The target is a DinB family protein from the Bacteroidota/Chlorobiota group of bacteria. The site in question is built mostly from helices and their neighboring loops, and it mixes aromatic side chains with histidines and charged residues.

The target sequence: MNRPQPDEHAPFYKGYIETVADDVIDELETQAHAFPDFLKALPPEKADYAYAEEKWTLKELLGHIIDTERIMTYRILCISRQDPTPLPGFDENEYVKKSSYLNQDFGKLIEEFGVLRRANLYLFRSLQESELSYRGMANNCTVSVRALLFIIAGHVNHHRRIITERYL

The binder is a nanobody, and it starts as: QLQLVESGGGLVQAGGSLRLSCTASGSVYTMGWFRQGPGKEREFVAVIILSGGYTYYVDSVKGRFTISRDNAKNTLYLQMNSLKSEDTAVYYCAARKDDGSIDYLYWGKGTRVTVSS

In silico complex, binder last:
């Protein structure tokens, strides 16, 4: 799959996209198992751990990853169907704050990520080259379907690095 | 809450210059400028990633606009030279507070730039 060109996304997504191999579908498939396996291997007590008072616990961080995949996949769906409606952004901090993630079992959240990704992969694999090139407006920025795939994968890579560097 | 306050907008003749400022009330990871012209959707203009100092510009402003910051004042600047009527817009400062943010941008209220012929 061709990589997204710079005009296919807001520039602040560049850091996420750069972490992703050219075959983004293969990377998304690998993450469906590799990221849950990584999370299951963490010390169980880390589930409620935050590395600073104002930072998310691991449960909240994983919940944020799940929220983000739902939102970004919805953008992929709408744009791939050529729906011209501008799509809103979301306040990720308010979403986590208003959630019940802290009261959920970490193992169940890990399972939810895996099931969500596997379901989404049906949509992702179905995308034709023409659909990958479609552009829409999301969060006041132009974005392509191709870029959104790379952003989903890169967001997981980014947070896996953050967990390794800050939570362990 | 992180707050962003823009200033420096105004009326200027084509070919003229303006400098926009945006002061942040707290730490930021990425800052940038967006604009919304009359009857148009909001569009990206320029961004600086504060770690490493990477800058990026939309093609229509390359060579004319320069994004920079003053760390001591926690202030982002946009130097706009060789202004054209097409640059008429409300200019918005936007920020991401940390590198964990995927979608949330803090937005200023905007500052109006009018370029007259």

All structures and binding effects here are computed predictions, not measurements. Residues are numbered sequentially along each chain, not by an antibody scheme. Each trial mutates the working design, meaning the best binder so far.

## Trial 1: Positions 100 and 102

Glycine 100 to aspartate plus isoleucine 102 to proline, versus the starting design: the predicted advantage goes to the start. Both positions lie in the binder's third variable loop, CDR3. Gly100 only grazes the target, but Ile102 nestles among target Tyr13, Tyr16, Thr68, Met72, Phe90 and His155. The variant cannot be placed reliably, and this trial alone cannot separate the two mutations.

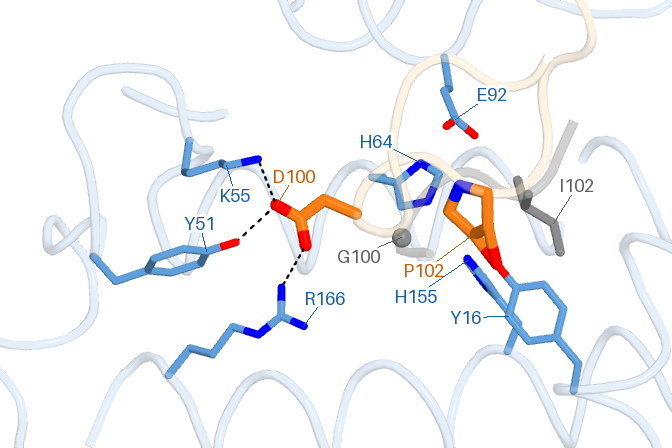
Glycine 100 to aspartate and isoleucine 102 to proline near target Tyr16, Lys55 and His64, with old side chains gray, new ones orange and target residues blue. Here and below, any dashes link polar atoms that lie close in one sampled model; the text goes by what most predictions agree on, which may be fewer bonds.

## Trial 2: Position 102

According to the prediction, isoleucine 102 to proline alone makes the binder far worse at holding the target. Besides filling a pocket, Ile102 makes backbone hydrogen bonds to target Tyr13 and Glu92. Proline has less reach, constrains the backbone and has no amide hydrogen to donate, which may be why no dependable binding mode emerges.

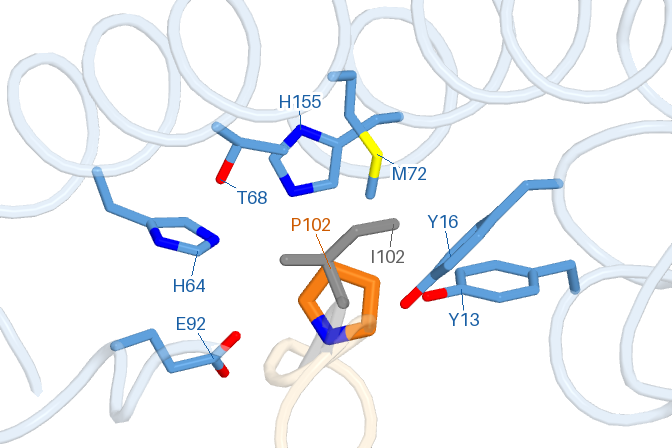
Isoleucine 102 to proline among target Tyr13, Tyr16, Met72 and Glu92.

## Trial 3: Positions 102 and 103

If the binder takes isoleucine 102 to proline and aspartate 103 to glutamate, its complex is expected to form far less readily. The original Asp103 makes a salt bridge with target Arg75 and hydrogen bonds to target Tyr13 and the Phe90 backbone. The variant's placement is uncertain, and since proline alone does similar damage, we learn little about glutamate.

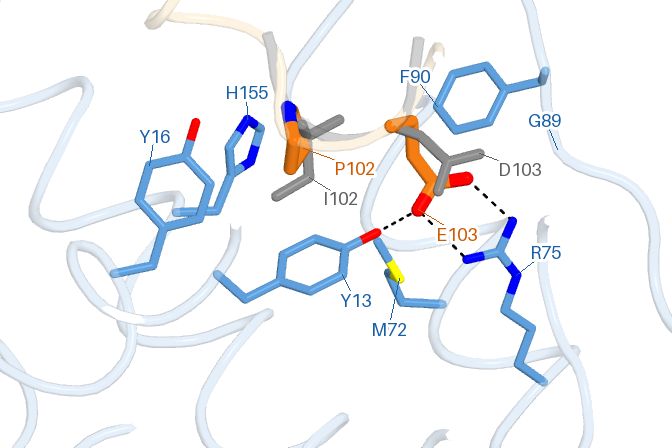
Isoleucine 102 to proline and aspartate 103 to glutamate beside target Tyr13, Arg75 and Phe90.

## Trial 4: Positions 96 and 100

Arginine 96 to tyrosine plus glycine 100 to leucine, versus the working design: roughly a tie in predicted binding. Tyr96 rests against target Phe12, as arginine does, while Leu100 reaches target Trp56. Elsewhere, binder Asp98 gains a salt bridge to target Lys55, but binder Ile102 loses touch with target Phe90. Gains and losses may cancel, and neither mutation is kept.

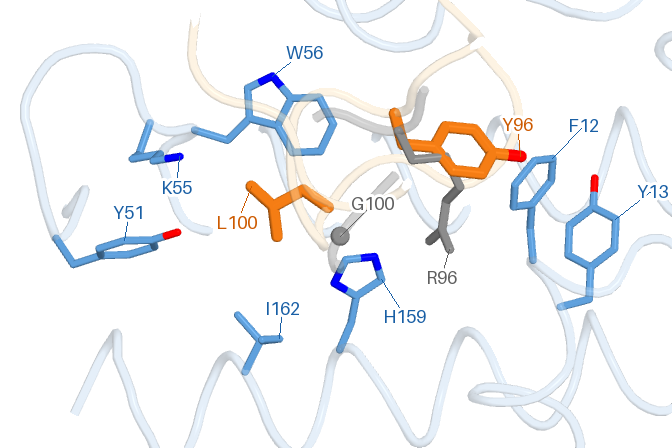
Arginine 96 to tyrosine and glycine 100 to leucine near target Phe12, Lys55 and Trp56.

## Trial 5: Positions 56 and 99

The prediction is that tyrosine 56 to methionine with aspartate 99 to isoleucine weakens the binder's hold. In the working design, the Tyr56 ring lies against target Pro6 and Pro11, and Asp99 has a backbone hydrogen bond to target Tyr16. Aromatic rings pair well with prolines, so losing this one could matter, but the variant's position is unresolved and either mutation could be responsible.

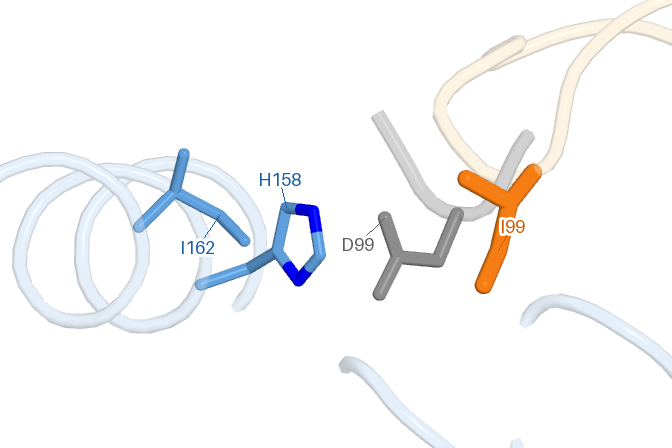
Aspartate 99 to isoleucine beside target His158 and Ile162.

## Trial 6: Position 105

With leucine 105 to methionine, the complex is predicted to form about as readily as before. Leu105, late in CDR3, just brushes target Asn139, whereas the flexible methionine settles against target Phe12. Binder Asp103 and Tyr104 also gain backbone hydrogen bonds to target Glu92. The extra contacts bring no clear benefit, so leucine stays.

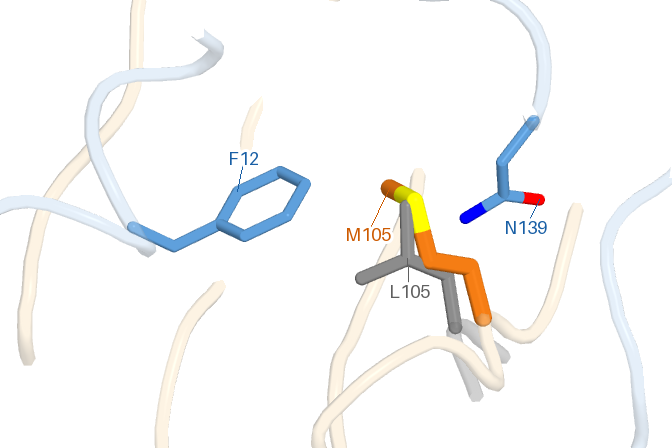
Leucine 105 to methionine with target Phe12 and Asn139.

## Trial 7: Position 49

Isoleucine 49 to arginine, set against the working design: the working design wins on computed binding. Neither side chain makes a lasting contact with the target, so the contacts do not explain the loss.

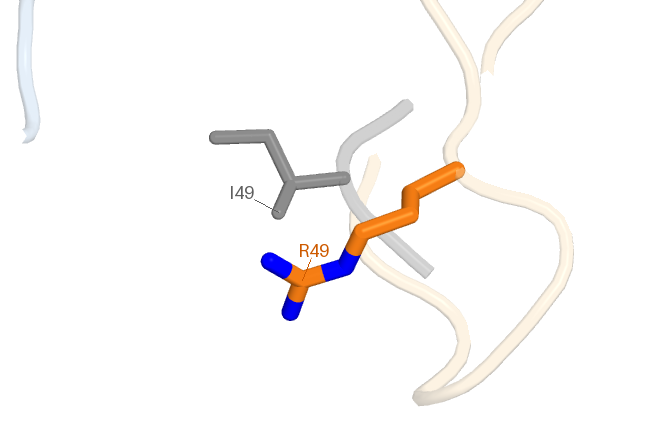
Isoleucine 49 to arginine, with no target residue close enough to draw.

## Trial 8: Positions 96 and 99

As modelled, arginine 96 to serine with aspartate 99 to asparagine leaves the binder worse at holding the target. Serine lacks the long chain that Arg96 lays against target Phe12, and asparagine removes the charge from Asp99, which has a backbone hydrogen bond to target Tyr16. Either change might hurt, but there is no trustworthy structure of the new complex to consult.

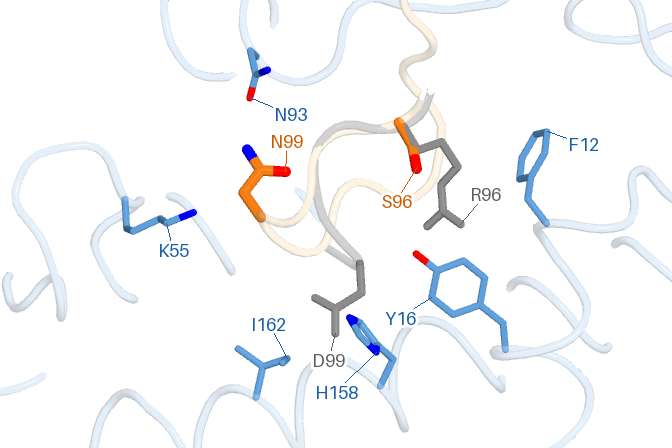
Arginine 96 to serine and aspartate 99 to asparagine, laid onto the earlier design's pose near target Phe12, Tyr16 and His158.

## Trial 9: Position 100

If glycine 100 changes to alanine, the complex is expected to form about as readily. Ala100 turns a glancing approach into a backbone hydrogen bond with target His64. A few contacts appear elsewhere, but binder Ile102 loses its hydrogen bond to target Tyr13 and its packing with target Phe90. Glycine seems dispensable here, though alanine is not adopted.

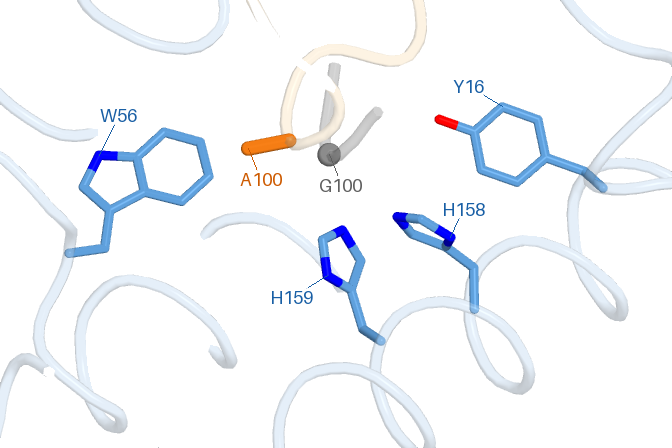
Glycine 100 to alanine near target Tyr16, Trp56, His158 and His159.

## Trial 10: Positions 100 and 104

Glycine 100 to aspartate plus tyrosine 104 to phenylalanine, versus the working design: the predicted advantage goes to the variant. Where glycine offers little, Asp100 leans on target Trp56 and makes a backbone hydrogen bond to target His64. Its negative charge may also suit the nearby target Lys55.

Position 104 has no steady contact with or without its hydroxyl, while binder Thr30, Phe34 and Val47 all gain contact with target Phe12. Neither mutation is tested alone, and both enter the working design.

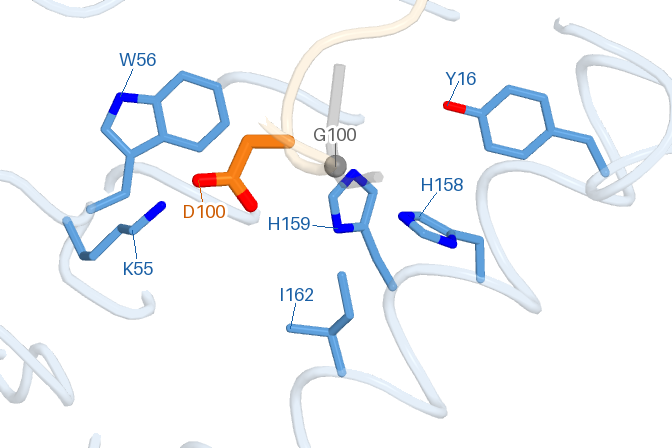
Glycine 100 to aspartate near target Lys55, Trp56 and His159.

## Trial 11: Positions 102 and 104

According to the prediction, isoleucine 102 to leucine with phenylalanine 104 back to tyrosine loosens the binder's hold. Leu102 keeps most of isoleucine's contacts, losing only the packing against target Glu92, while Tyr104 gains contact with target Asp91 and a backbone hydrogen bond to target Glu92. These contacts do not readily explain the decline. The pocket may prefer isoleucine's branching, or the restored hydroxyl may carry a cost.

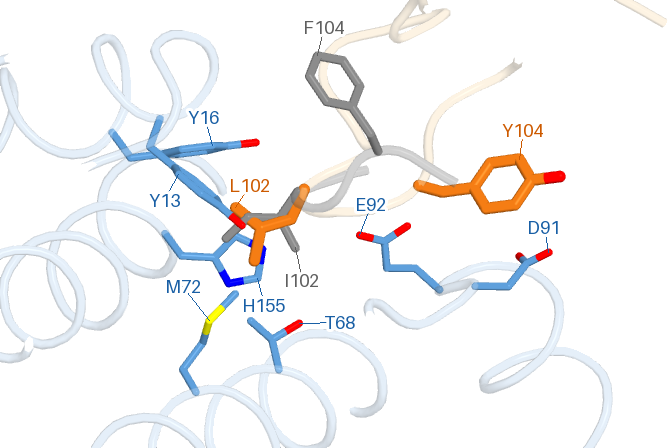
Isoleucine 102 to leucine and phenylalanine 104 to tyrosine with target Tyr13, Met72, Asp91 and Glu92.

## Trial 12: Positions 99 and 102

Given aspartate 99 to glutamate and isoleucine 102 to proline, the complex is predicted to form far less readily. In the working design, Asp99 now has a salt bridge to target Arg166 and a backbone hydrogen bond to target His158. The variant finds no convincing position on the target. Glutamate preserves the charge, so proline, already harmful alone, is the likelier cause.

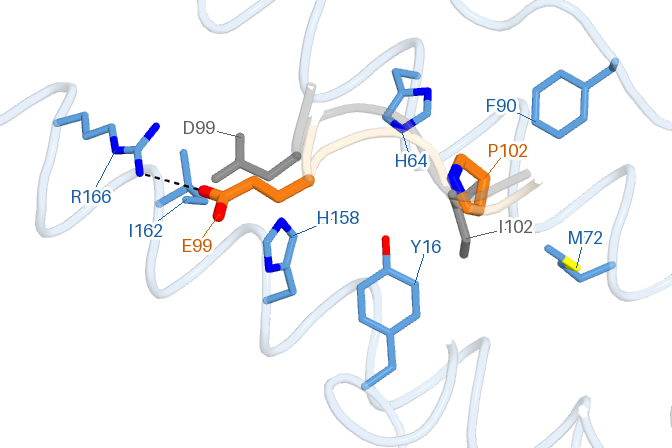
Aspartate 99 to glutamate and isoleucine 102 to proline near target Tyr16, Met72, His158 and Arg166.

## Trial 13: Positions 101 and 103

Serine 101 to glycine plus aspartate 103 to serine, versus the working design: a large predicted advantage to the working design. Both positions keep their backbone hydrogen bonds, to target Tyr16 and Glu92 respectively. However, the short, neutral Ser103 loses the salt bridge to target Arg75, the hydrogen bond to target Tyr13 and the packing with target Phe90 and Asn139. That is a plausible cause, although glycine may also loosen the loop.

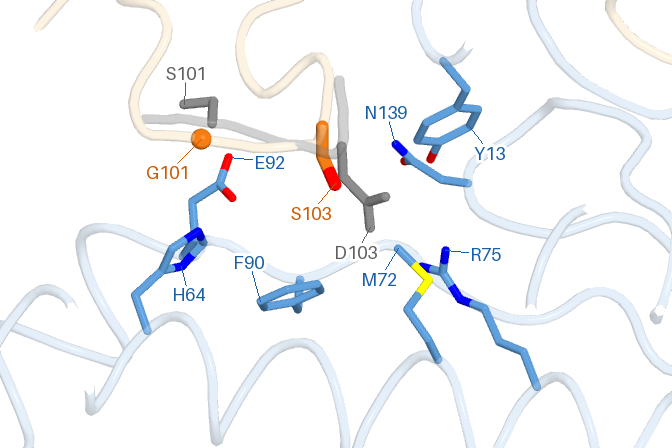
Serine 101 to glycine and aspartate 103 to serine beside target Tyr13, Arg75, Phe90 and Glu92.

## Trial 14: Positions 30 and 96

The prediction has threonine 30 to phenylalanine with arginine 96 to isoleucine making the binder better at holding the target. Phe30 takes over threonine's contact with target Phe12, and Ile96 presses against the same residue, which Arg96 by now only skims. Although binder Phe34 and Val47 lose contact with that ring, it gains two nonpolar neighbors in place of a polar and a charged one, which probably suits it. Both mutations are carried forward, their separate contributions unknown.

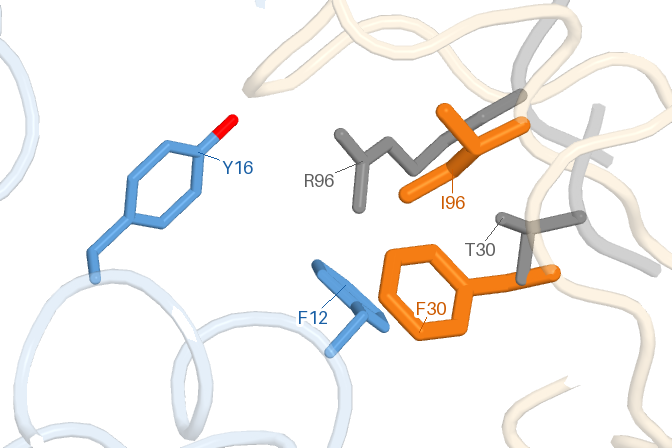
Threonine 30 to phenylalanine and arginine 96 to isoleucine with target Phe12 and Tyr16.

## Trial 15: Position 102

If this working design undergoes isoleucine 102 to proline, its complex is expected to form far less readily. Of all isoleucine's partners, Pro102 retains only target Tyr16, and the backbone hydrogen bond to target Glu92 disappears. The disturbance seems to spread along the loop: binder Asp100 leaves target Trp56, and binder Asp103 ends up near the like charge of target Glu92.

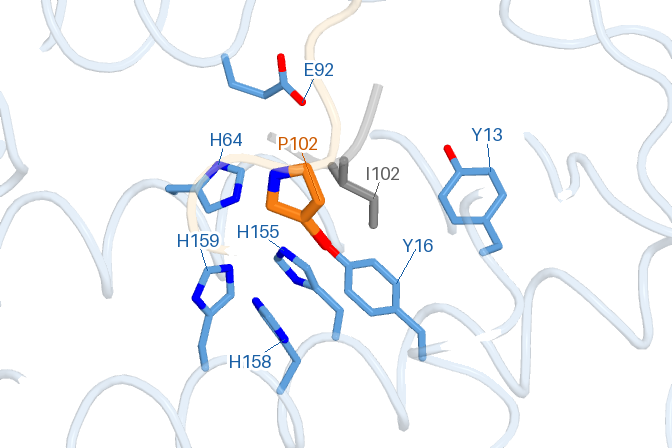
Isoleucine 102 to proline near target Tyr13, Tyr16, Glu92 and His155.

## Trial 16: Positions 99 and 102

Aspartate 99 to threonine plus isoleucine 102 to leucine, against the working design: predicted binding favors the working design. Neutral Thr99 gives up the salt bridge to target Arg166. Leu102 picks up target Phe12 but loses target Thr68, Met72 and His155, suggesting a poorer seat in the pocket. Either loss could account for the result.

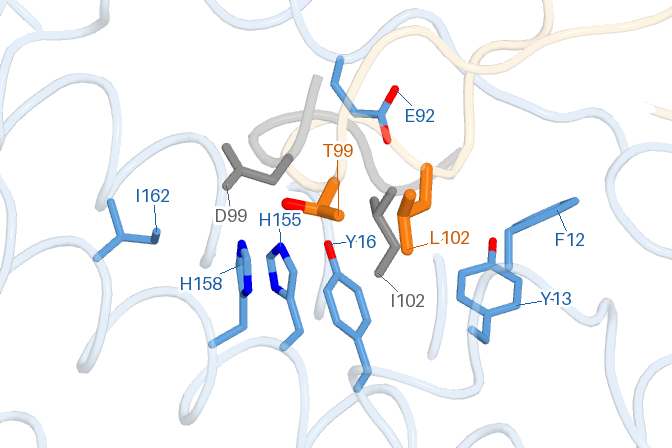
Aspartate 99 to threonine and isoleucine 102 to leucine near target Phe12, Tyr16, His155 and His158.

## Trial 17: Position 103

According to the prediction, aspartate 103 to glutamate strengthens the binder's hold. Glu103 keeps the salt bridge to target Arg75 and the hydrogen bond to target Tyr13. It gives up side-chain hydrogen bonds to target Asn139 and the Phe90 backbone, but adds packing against target Phe12 and Tyr13, while binder Ser101 gains a hydrogen bond to target Glu92. The extra methylene appears to improve the fit while preserving the charge, and the mutation is kept.

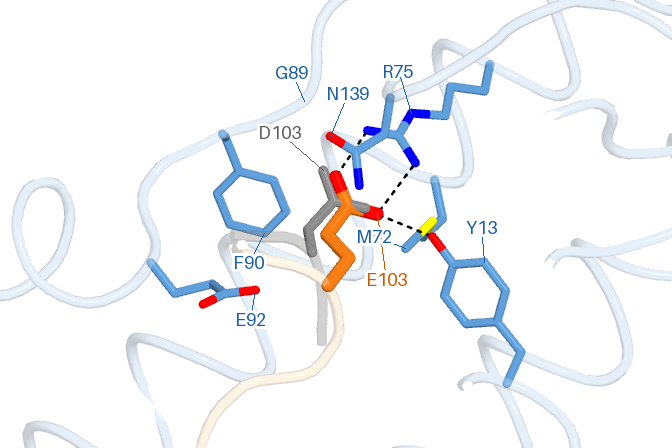
Aspartate 103 to glutamate among target Tyr13, Arg75, Phe90 and Asn139.

## The resulting design

The best design comes from trial 17 and is predicted to bind far better than the start, with a confidently modelled interface. It carries threonine 30 to phenylalanine, arginine 96 to isoleucine, glycine 100 to aspartate, aspartate 103 to glutamate and tyrosine 104 to phenylalanine.

Its sequence: QLQLVESGGGLVQAGGSLRLSCTASGSVYFMGWFRQGPGKEREFVAVIILSGGYTYYVDSVKGRFTISRDNAKNTLYLQMNSLKSEDTAVYYCAAIKDDDSIEFLYWGKGTRVTVSS

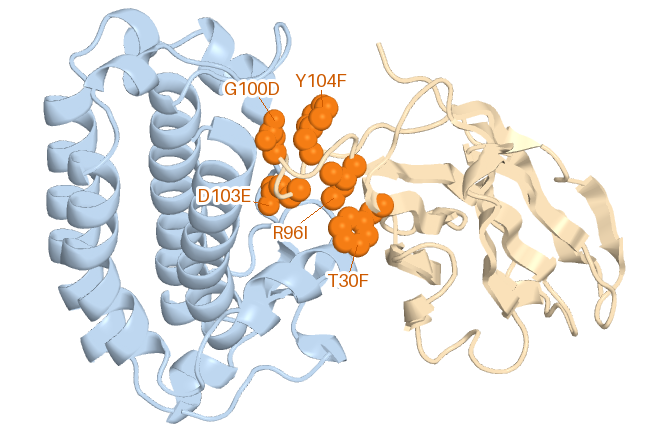
The final complex, with the target pale blue, the binder pale orange and side chains that differ from the start as orange spheres.

## What this target wants

The predictions favor an interface centered on binder positions 102 and 103. At 102 they favor isoleucine, filling the pocket of target Tyr13, Tyr16, Thr68, Met72 and His155 and making a backbone hydrogen bond to target Glu92. At 103 they favor an acid that reaches target Arg75, with glutamate ahead of aspartate.

Paired mutations also support nonpolar side chains at binder positions 30 and 96, around target Phe12, and aspartate at 100 together with phenylalanine at 104. In the final model, binder Asp98 and Asp100 pair with target Lys55, binder Asp99 pairs with target Arg166, and binder Phe44, Val47 and Tyr56 cover target Pro11.

The clearest thing to avoid in the binder is proline at 102, and arginine at 49 is also disfavored on its own. Variants with leucine at 102, a neutral residue at 99 or serine at 103 all lose predicted binding too, though always alongside another mutation.